The target is the KH-like domain of the GTPase Der from Francisella tularensis subsp. holarctica.

Target sequence: KKITTADATRLMQLAVEAHSPPMVGKFRIKLKYAHVGGHNPPVIVIHGNQVSRLPNSYKRYLENFFREALDFRGTPIVFEFKQSE

Starting antibody Fv, each chain numbered sequentially: VH: QVQLVQSGAEVKKPGASVKVSCKASGYTFTRYSINWVRQAPGQGLEWMGWIAAYLGLTDYAQKVQGRVTMTADTSTSTAYMDLRSLRSDDTAVYYCARAVWDSDGIYYFVWGQGTTVTVSS VL: DIVMTQTPLSLSVTPGQPASISCKSSQSVEFLGGITSLYWYLQKPGQPPQLLIYEASNRASGVPDRFSGSGSGTDFTLKISRVEAEDVGIYYCMQRWYFKLTFGQGTKVEIK

Computed backbone of the complex, before any changes:
Amino acid sequence: KKITTADATRLMQLAVEAHSPPMVGKFRIKLKYAHVGGHNPPVIVIHGNQVSRLPNSYKRYLENFFREALDFRGTPIVFEFKQSE
Amino acid sequence: QVQLVQSGAEVKKPGASVKVSCKASGYTFTRYSINWVRQAPGQGLEWMGWIAAYLGLTDYAQKVQGRVTMTADTSTSTAYMDLRSLRSDDTAVYYCARAVWDSDGIYYFVWGQGTTVTVSS
Amino acid sequence: DIVMTQTPLSLSVTPGQPASISCKSSQSVEFLGGITSLYWYLQKPGQPPQLLIYEASNRASGVPDRFSGSGSGTDFTLKISRVEAEDVGIYYCMQRWYFKLTFGQGTKVEIK
């Protein structure tokens, strides 16, 4: 089952809507967009500001959110987090 | 500009159903969830449920679970809340509200104007 | 099944005086990573609610600095340092847990 960049970004936005990323000092960690970066296994690449500072618990939250929404339970999905400009 | 325009007031008898519509404009409808919140006369705000139109994901407040269905028509950018088996204590103003992050990362709602539903014998 | 309890339910305040509203949750509203999912809203007469404070202590854009939020865990406070006539309305605390919202009962603030 394939997902588009728009689909991945919409799922990420929905996950953020349910629970926002934490603050780093006075700035919120911002997730900007997501896309598919590979297949077999699927790779979801998430871009944002300050993403290197995301707690592992929040990264795990995002991963679980995507797996449930995409019905990929039991299927490995690889997530990558990349700093945006 | 983001707008949510709701259907008009309804008067219903106990046991009937009501379906309130919420037409969205000014944004990509599938990008944001729609919440439904009601307010009985002289009472506080009560969350009823939530829908994400993209995947048809919904979640409902336990008090109305089994009596409510929230749907969305992405072709018309319209969300619907169908409440069945109406009781007099369902009399309320029903709001749809769009959750949004603004440019500063603040979470807030853009609200519809409200739809008065009156349930009386 | 989180319950949000506000006290007091009604406040009558002389203009220029401080006001304080308490919100207690039946369980912690801190999400994984220490995110506090607690918000304060004001509903002015005839209007839908407007956001004042997000994540317990952060003022929303355009909200005067006389409003401040504090607290953690299960106990939260909204303070208005000097109440003005435009602050009249019903104040709600609200929590989010995943997709579920729970509002406090509301605190009606009136001017004496």
């Amino acid at each position: 089952k394939k997902i588009t960049t728009a689909d991945a970004t919409r799922l990420m936005q929905l996950a953020v809507e349910a629970h926002s990323p934490p603050m780093v000092g006075k700035f919120r960690i911002k997730l900007k967009y997501a896309h598919v970066g590979g297949h077999n296994p699927p790779v979801i690449v998430i871009h944002g500001n300050q993403v290197s500072r995301l707690p592992n618990s929040y990264k795990r939250y995002l991963e679980n959110f995507f797996r449930e929404a995409l019905d990929f339970r039991g299927t490995p999905i690889v997530f990558e987090f990349k700093q945006s400009e | 500009q983001v707008q949510l325009v709701q259907s008009g007031a309804e008067v219903k008898k106990p046991g009937a159903s009501v379906k309130v519509s919420c037409k969205a404009s000014g944004y990509t409808f599938t990008r944001y969830s729609i919440n439904w919140v009601r307010q009985a006369p002289g009472q506080g705000l009560e969350w009823m449920g939530w829908i994400a139109a993209y995947l048809g994901l919904t979640d409902y407040a336990q008090k109305v679970q089994g009596r409510v269905t929230m749907t969305a028509d992405t072709s018309t950018s319209t969300a619907y809340m169908d409440l069945r088996s109406l009781r007099s204590d369902d009399t309320a103003v029903y709001y749809c509200a769009r959750a949004v992050w603004d440019s500063d990362g603040i979470y807030y709602f853009v609200w519809g104007q409200g739809t008065t539903v009156t349930v009386s014998s | 099944d989180i319950v949000m309890t506000q006290t007091p339910l009604s406040l009558s305040v002389t203009p220029g005086q401080p006001a304080s509203i308490s919100c207690k949750s039946s369980q912690s509203v801190e999400f994984l990573g220490g995110i506090t999912s607690l918000y304060w809203y004001l509903q002015k007469p005839g209007q839908p609610p407007q956001l004042l404070i997000y994540e317990a202590s952060n003022r929303a854009s355009g909200v005067p600095d006389r409003f401040s939020g504090s607290g953690s865990g299960t106990d939260f406070t909204l303070k208005i340092s000097r109440v003005e006539a435009e602050d009249v309305g019903i104040y709600y605390c609200m929590q989010r847990w995943y997709f579920k919202l729970t509002f406090g009962q509301g605190t009606k603030v009136e001017i004496k």

All structures and outcomes here are computed predictions, and none is a laboratory measurement.

Step 1 combines heavy-chain W101S with light-chain G33E and ranks better, becoming the running best. Heavy-chain W101 in CDR-H3 rests against target V16, whereas serine contacts target E17 and hydrogen-bonds to its backbone. The salt bridge to target R28 passes from light-chain E55 to heavy-chain D104, and light-chain E33 only grazes the target. A smaller residue may let CDR-H3 settle differently, but neither substitution is tested alone.

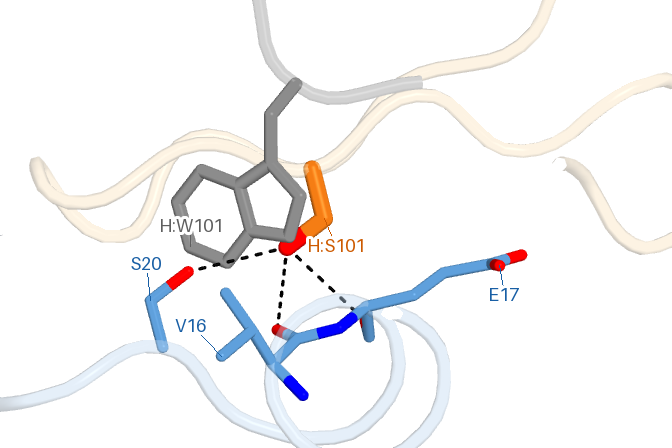
Heavy-chain W101S near target V16, E17 and S20, with the old binder overlaid on the new pose (old side chain gray, new orange, target blue). Here and below, any dashes link polar atoms that lie close in one sampled model; a bond that most other predictions lack is treated as absent in the text.

Step 2, heavy-chain S33R/W50Y/A52M with light-chain F99K, ranks far worse. In the running best, heavy-chain S33 hydrogen-bonds to target E17, heavy-chain W50 and A52 cover target L14, and light-chain F99 meets target F65. The variant cannot be placed reliably, so crowding and buried charge are only possible explanations.

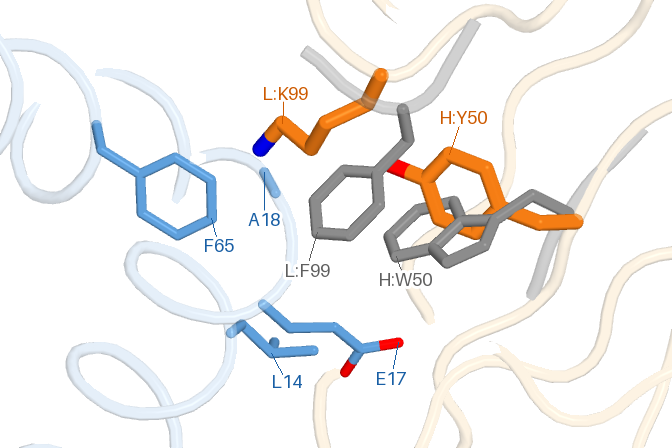
Light-chain F99K and heavy-chain W50Y overlaid on the earlier pose, near target L14, E17 and F65.

In step 3, heavy-chain Y32F leaves the ranking about the same. Either ring at this CDR-H1 position only brushes target E17, suggesting that the hydroxyl contributes little. Tyrosine stays.

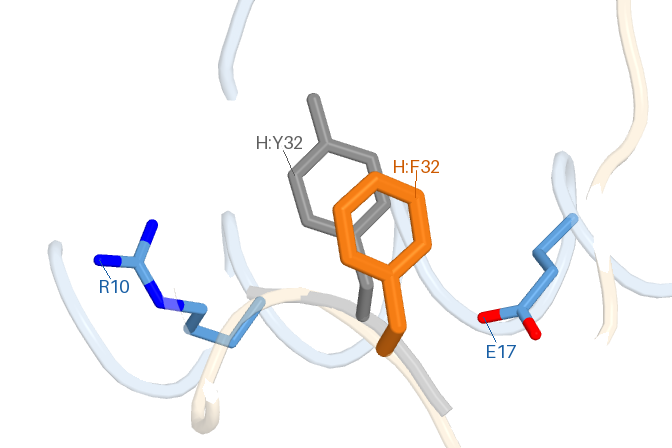
Heavy-chain Y32F beside target R10 and E17.

Step 4, heavy-chain A99L, ranks about level and is not kept. Leucine in CDR-H3 contacts target E17 more fully than alanine, but heavy-chain S101 loses its hold on that residue. Gains and losses may cancel.

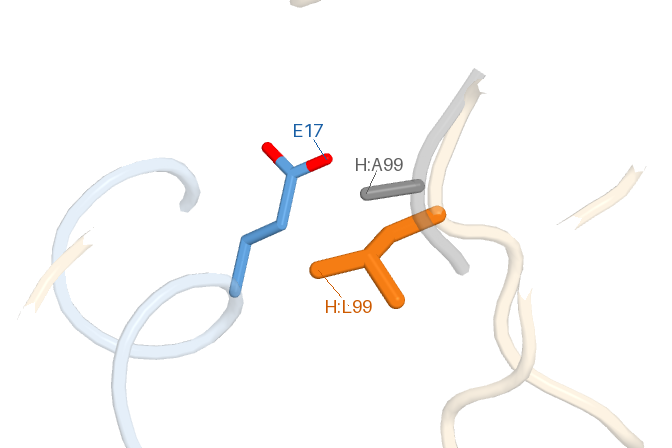
Heavy-chain A99L beside target E17.

Heavy-chain R31N, in step 5, leaves predicted affinity essentially unchanged. Arginine in CDR-H1 skims target R10, Q13 and E17, while asparagine hydrogen-bonds to R10. That bond may merely replace one with water. Arginine stays.

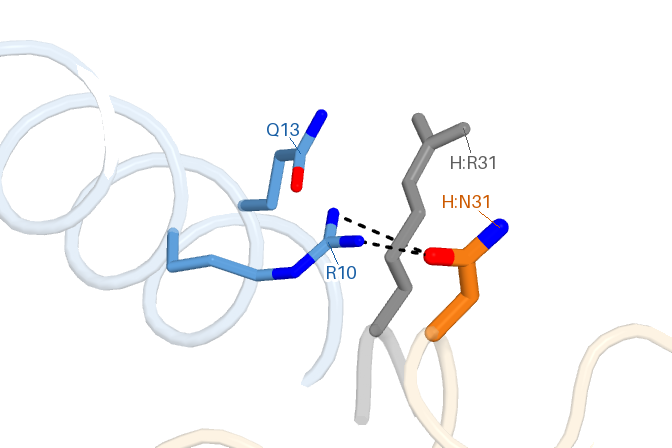
Heavy-chain R31N near target R10 and Q13.

Step 6 pairs heavy-chain R31Q with light-chain F31L and is expected to reduce affinity sharply. No dependable pose emerges. Light-chain F31 in CDR-L1 had lain against target H19 and Y61. Since heavy-chain position 31 tolerates asparagine, losing the aromatic ring is the likelier cause, though it is not isolated.

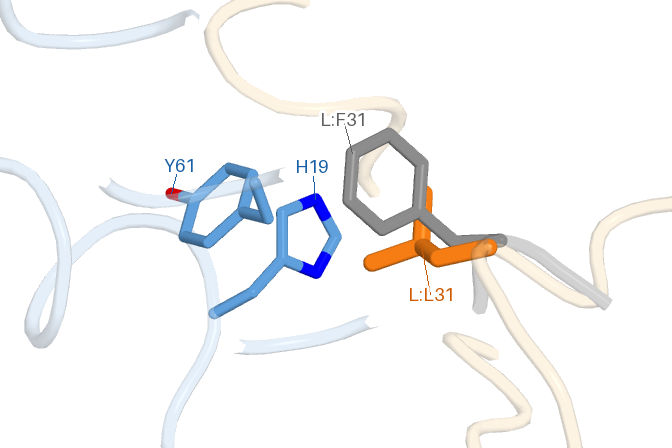
Light-chain F31L overlaid on the earlier pose, near target H19 and Y61.

Step 7, heavy-chain T30R/R31S/Y107F with light-chain R96K, is expected to enhance affinity and becomes the running best. In CDR-L3, light-chain R96 hydrogen-bonds to target H19 and the A18 backbone; lysine instead reaches the backbones of E17 and A18, whose carbonyls should suit its positive charge. Heavy-chain F107 sits against target E17, which tyrosine only grazed. Heavy-chain positions 30 and 31 remain peripheral, and heavy-chain Y54 loses contact with target D7. The credit belongs to the group.

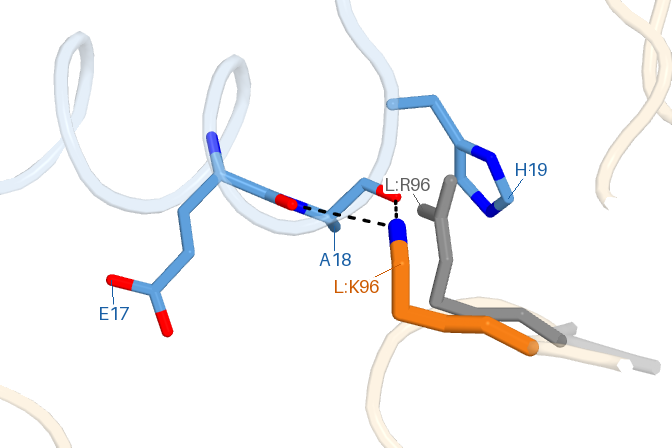
Light-chain R96K near target E17, A18 and H19.

With heavy-chain Y32R/S33M and light-chain F31L/G34N, step 8 ranks far worse. Heavy-chain position 32 shifts from target R10 to Q13, and position 33 trades its hydrogen bond to target E17 for packing against L14. Light-chain L31 loses the ring's contacts with target H19 and Y61, while light-chain N34 finds no lasting partner. Losing polar and aromatic anchors together plausibly explains the drop.

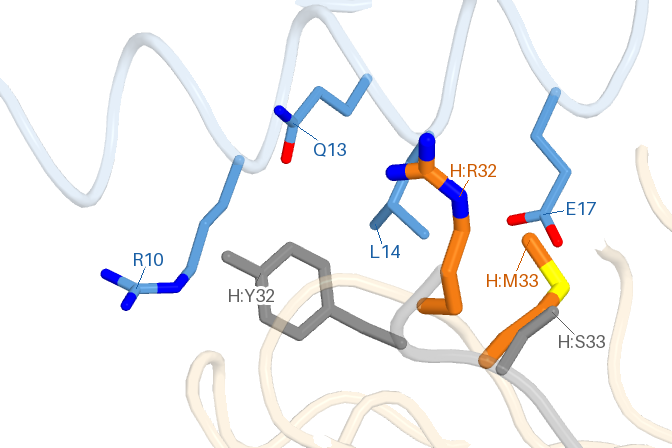
Heavy-chain Y32R/S33M near target R10, Q13, L14 and E17.

Step 9 introduces heavy-chain S33Y/F107R with light-chain F31K/Y98W and ranks far worse. The replaced heavy-chain residues had engaged target E17, and the light-chain pair had covered target H19, Y61 and F65. The new pose is too uncertain to show which change matters.

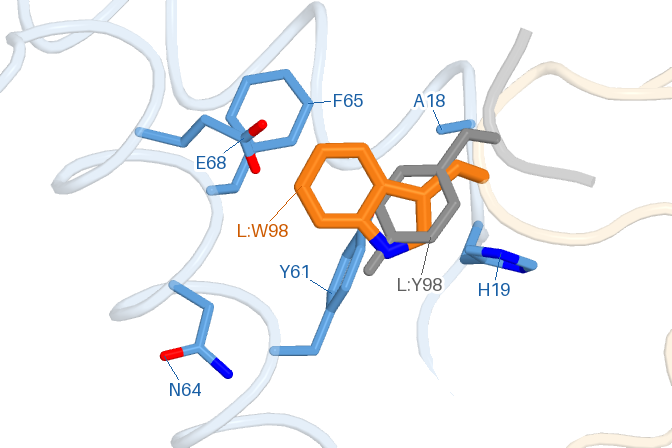
Light-chain Y98W near target H19, Y61 and F65.

Step 10, heavy-chain R30T, ranks better, so the starting threonine returns to the running best. Arginine brushes target Q13 and K32, and threonine only brushes R10. The clearer gains lie elsewhere: heavy-chain W50 hydrogen-bonds to target E17, and heavy-chain Y54 regains its packing and hydrogen bond with target D7. The benefit appears indirect, perhaps from removing a positive charge near basic target residues.

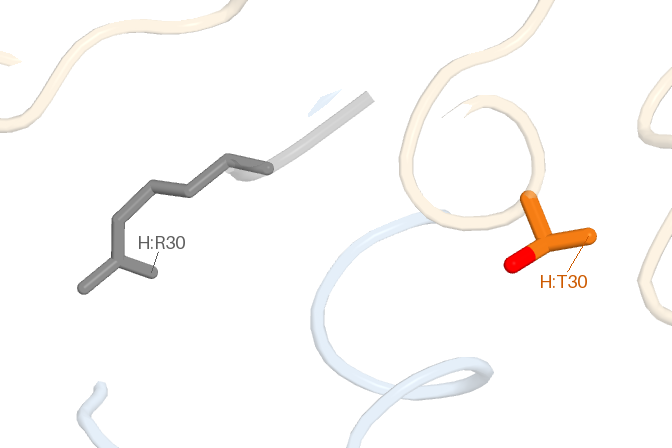
Heavy-chain R30T, with the old binder overlaid on the new pose.

Heavy-chain Y54R with light-chain Y98I, step 11, is expected to reduce affinity. Arginine in CDR-H2 replaces tyrosine's hydrogen bond to target D7 with a salt bridge. Isoleucine in CDR-L3 keeps the backbone hydrogen bond to target H19 but loses contact with Y61 and F65. The new charge pair may not repay the lost aromatic packing, although either substitution could be responsible.

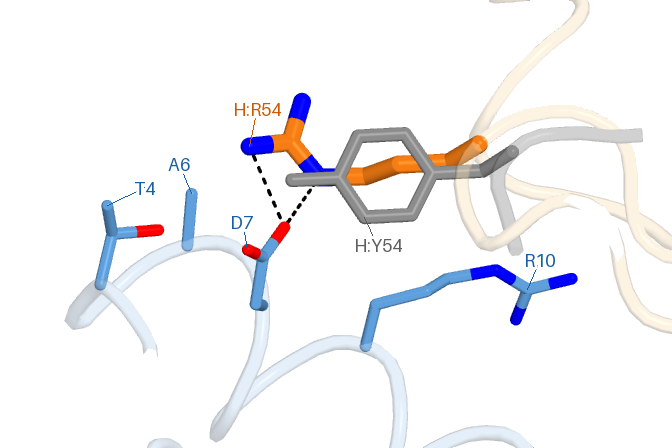
Heavy-chain Y54R near target A6, D7 and R10.

In step 12, light-chain F99L ranks worse. Leucine preserves this CDR-L3 position's contacts with target L14, E17 and A18 but no longer reaches F65. Hydrogen bonds from heavy-chain W50 and Y54 also disappear. Hydrophobicity alone seems insufficient where a ring can span these helical residues.

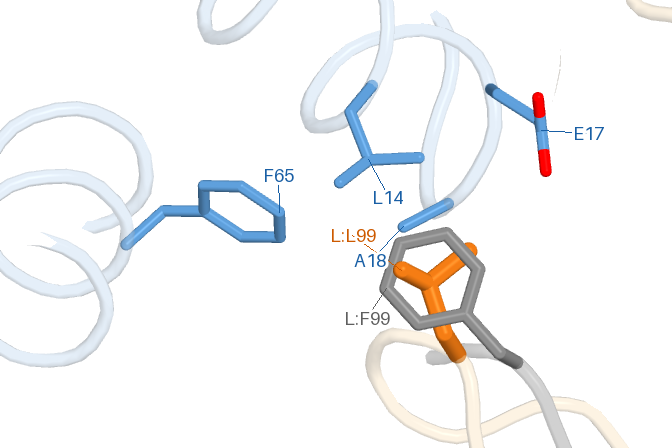
Light-chain F99L among target L14, E17, A18 and F65.

Step 13, heavy-chain S31W/W50I/G105Y with light-chain Y98Q, ranks far worse. Heavy-chain W31 meets target R10, and heavy-chain Y105 spreads over target V16, S20, P21, R28 and K30, without glycine's backbone bond to S20. Meanwhile, heavy-chain I50 loses the packing against target L14 and the bond to E17, and light-chain Q98 leaves target Y61 and F65. The added contacts apparently cannot offset these losses.

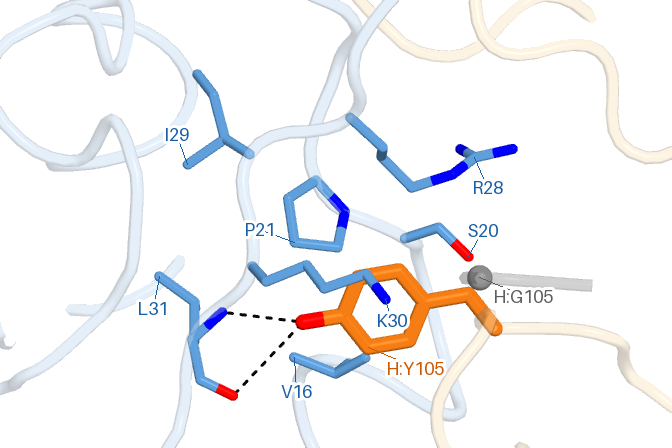
Heavy-chain G105Y near target V16, S20, P21, R28 and K30.

For step 14, heavy-chain S103D/F107M is expected to reduce affinity. Within CDR-H3, aspartate loses serine's backbone hydrogen bond to target K30, and methionine loses the ring's contact with target E17. The salt bridge from heavy-chain D104 to target K30 also goes. Extra negative charge near a lysine thus yields no new pairing here, though the two substitutions' effects cannot be separated.

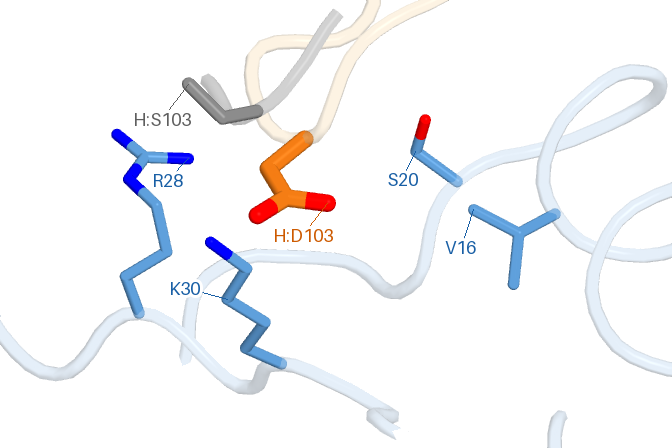
Heavy-chain S103D near target R28 and K30, with the old binder overlaid on the new pose.

Step 15 makes the single substitution light-chain K96Q and ranks far worse. Glutamine touches target A18 but lacks lysine's hydrogen bonds to the E17 and A18 backbones. Heavy-chain D104 also releases target R28 and K30. A positive charge probably matters here, since carbonyls at a helix end favor a cation.

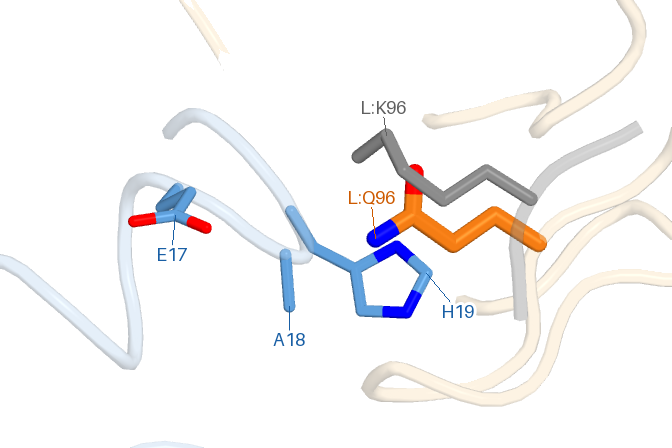
Light-chain K96Q near target E17, A18 and H19.

Step 16 joins heavy-chain S33R to light-chain L32T/K96W/F99R and is expected to reduce affinity greatly. It replaces hydrogen-bond donors to target E17, the leucine against target S57, Y58 and Y61, and the ring between target L14 and F65. Without a trustworthy pose, the new contacts are unknown.

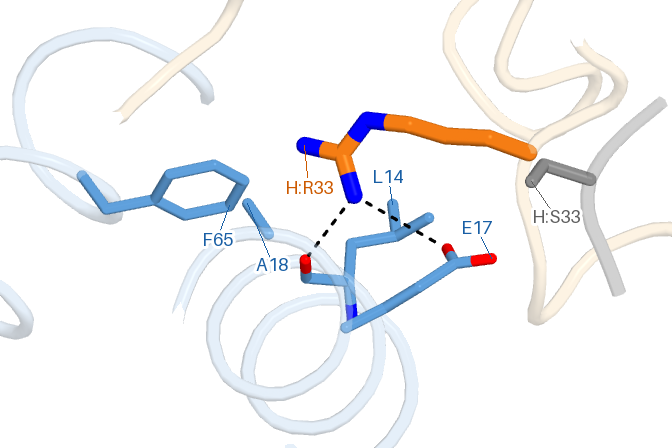
Heavy-chain S33R with target L14, E17, A18 and F65.

The overall best is the step 10 design, carrying heavy-chain R31S/W101S/Y107F and light-chain G33E/R96K. It ranks far better than the start, and its interface is predicted with moderate confidence.

Final sequence: VH: QVQLVQSGAEVKKPGASVKVSCKASGYTFTSYSINWVRQAPGQGLEWMGWIAAYLGLTDYAQKVQGRVTMTADTSTSTAYMDLRSLRSDDTAVYYCARAVSDSDGIFYFVWGQGTTVTVSS VL: DIVMTQTPLSLSVTPGQPASISCKSSQSVEFLEGITSLYWYLQKPGQPPQLLIYEASNRASGVPDRFSGSGSGTDFTLKISRVEAEDVGIYYCMQKWYFKLTFGQGTKVEIK

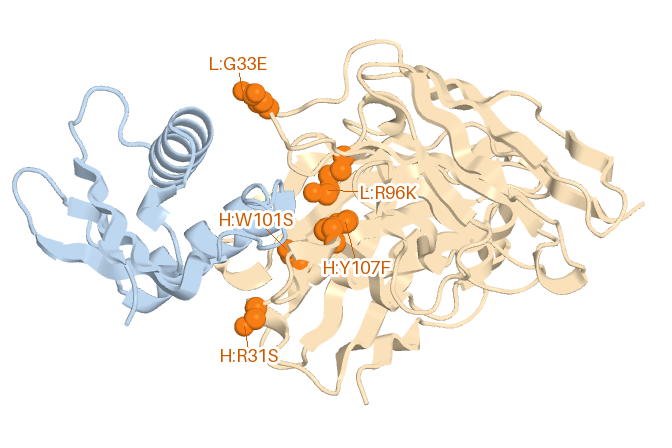
The whole final complex, with the target pale blue, the binder pale orange and side chains that differ from the start as orange spheres.

The predictions favor a binder that surrounds target E17 with hydrogen-bond donors and covers the neighboring helices with aromatic rings. Single substitutions give the clearest support to light-chain K96, a cation for the target E17 and A18 backbones, and light-chain F99, a ring spanning target L14 and F65. They also favor threonine over arginine at heavy-chain position 30.

Grouped substitutions suggest, less firmly, keeping light-chain F31 and Y98 aromatic against the target H19, Y61 and F65 patch. Around target L14 and E17, they favor a small polar heavy-chain S33 alongside aromatic W50 and F107. Heavy-chain Y54 meets target D7 and R10, while heavy-chain S103, D104 and G105 supply backbone bonds and an acidic side chain to the target S20, R28 and K30 region.

Heavy-chain positions 31, 32 and 99 tolerate the single changes tried. The predictions argue against neutralizing light-chain K96, enlarging heavy-chain S33 or replacing the central rings with aliphatic or polar side chains, even when new contacts appear elsewhere.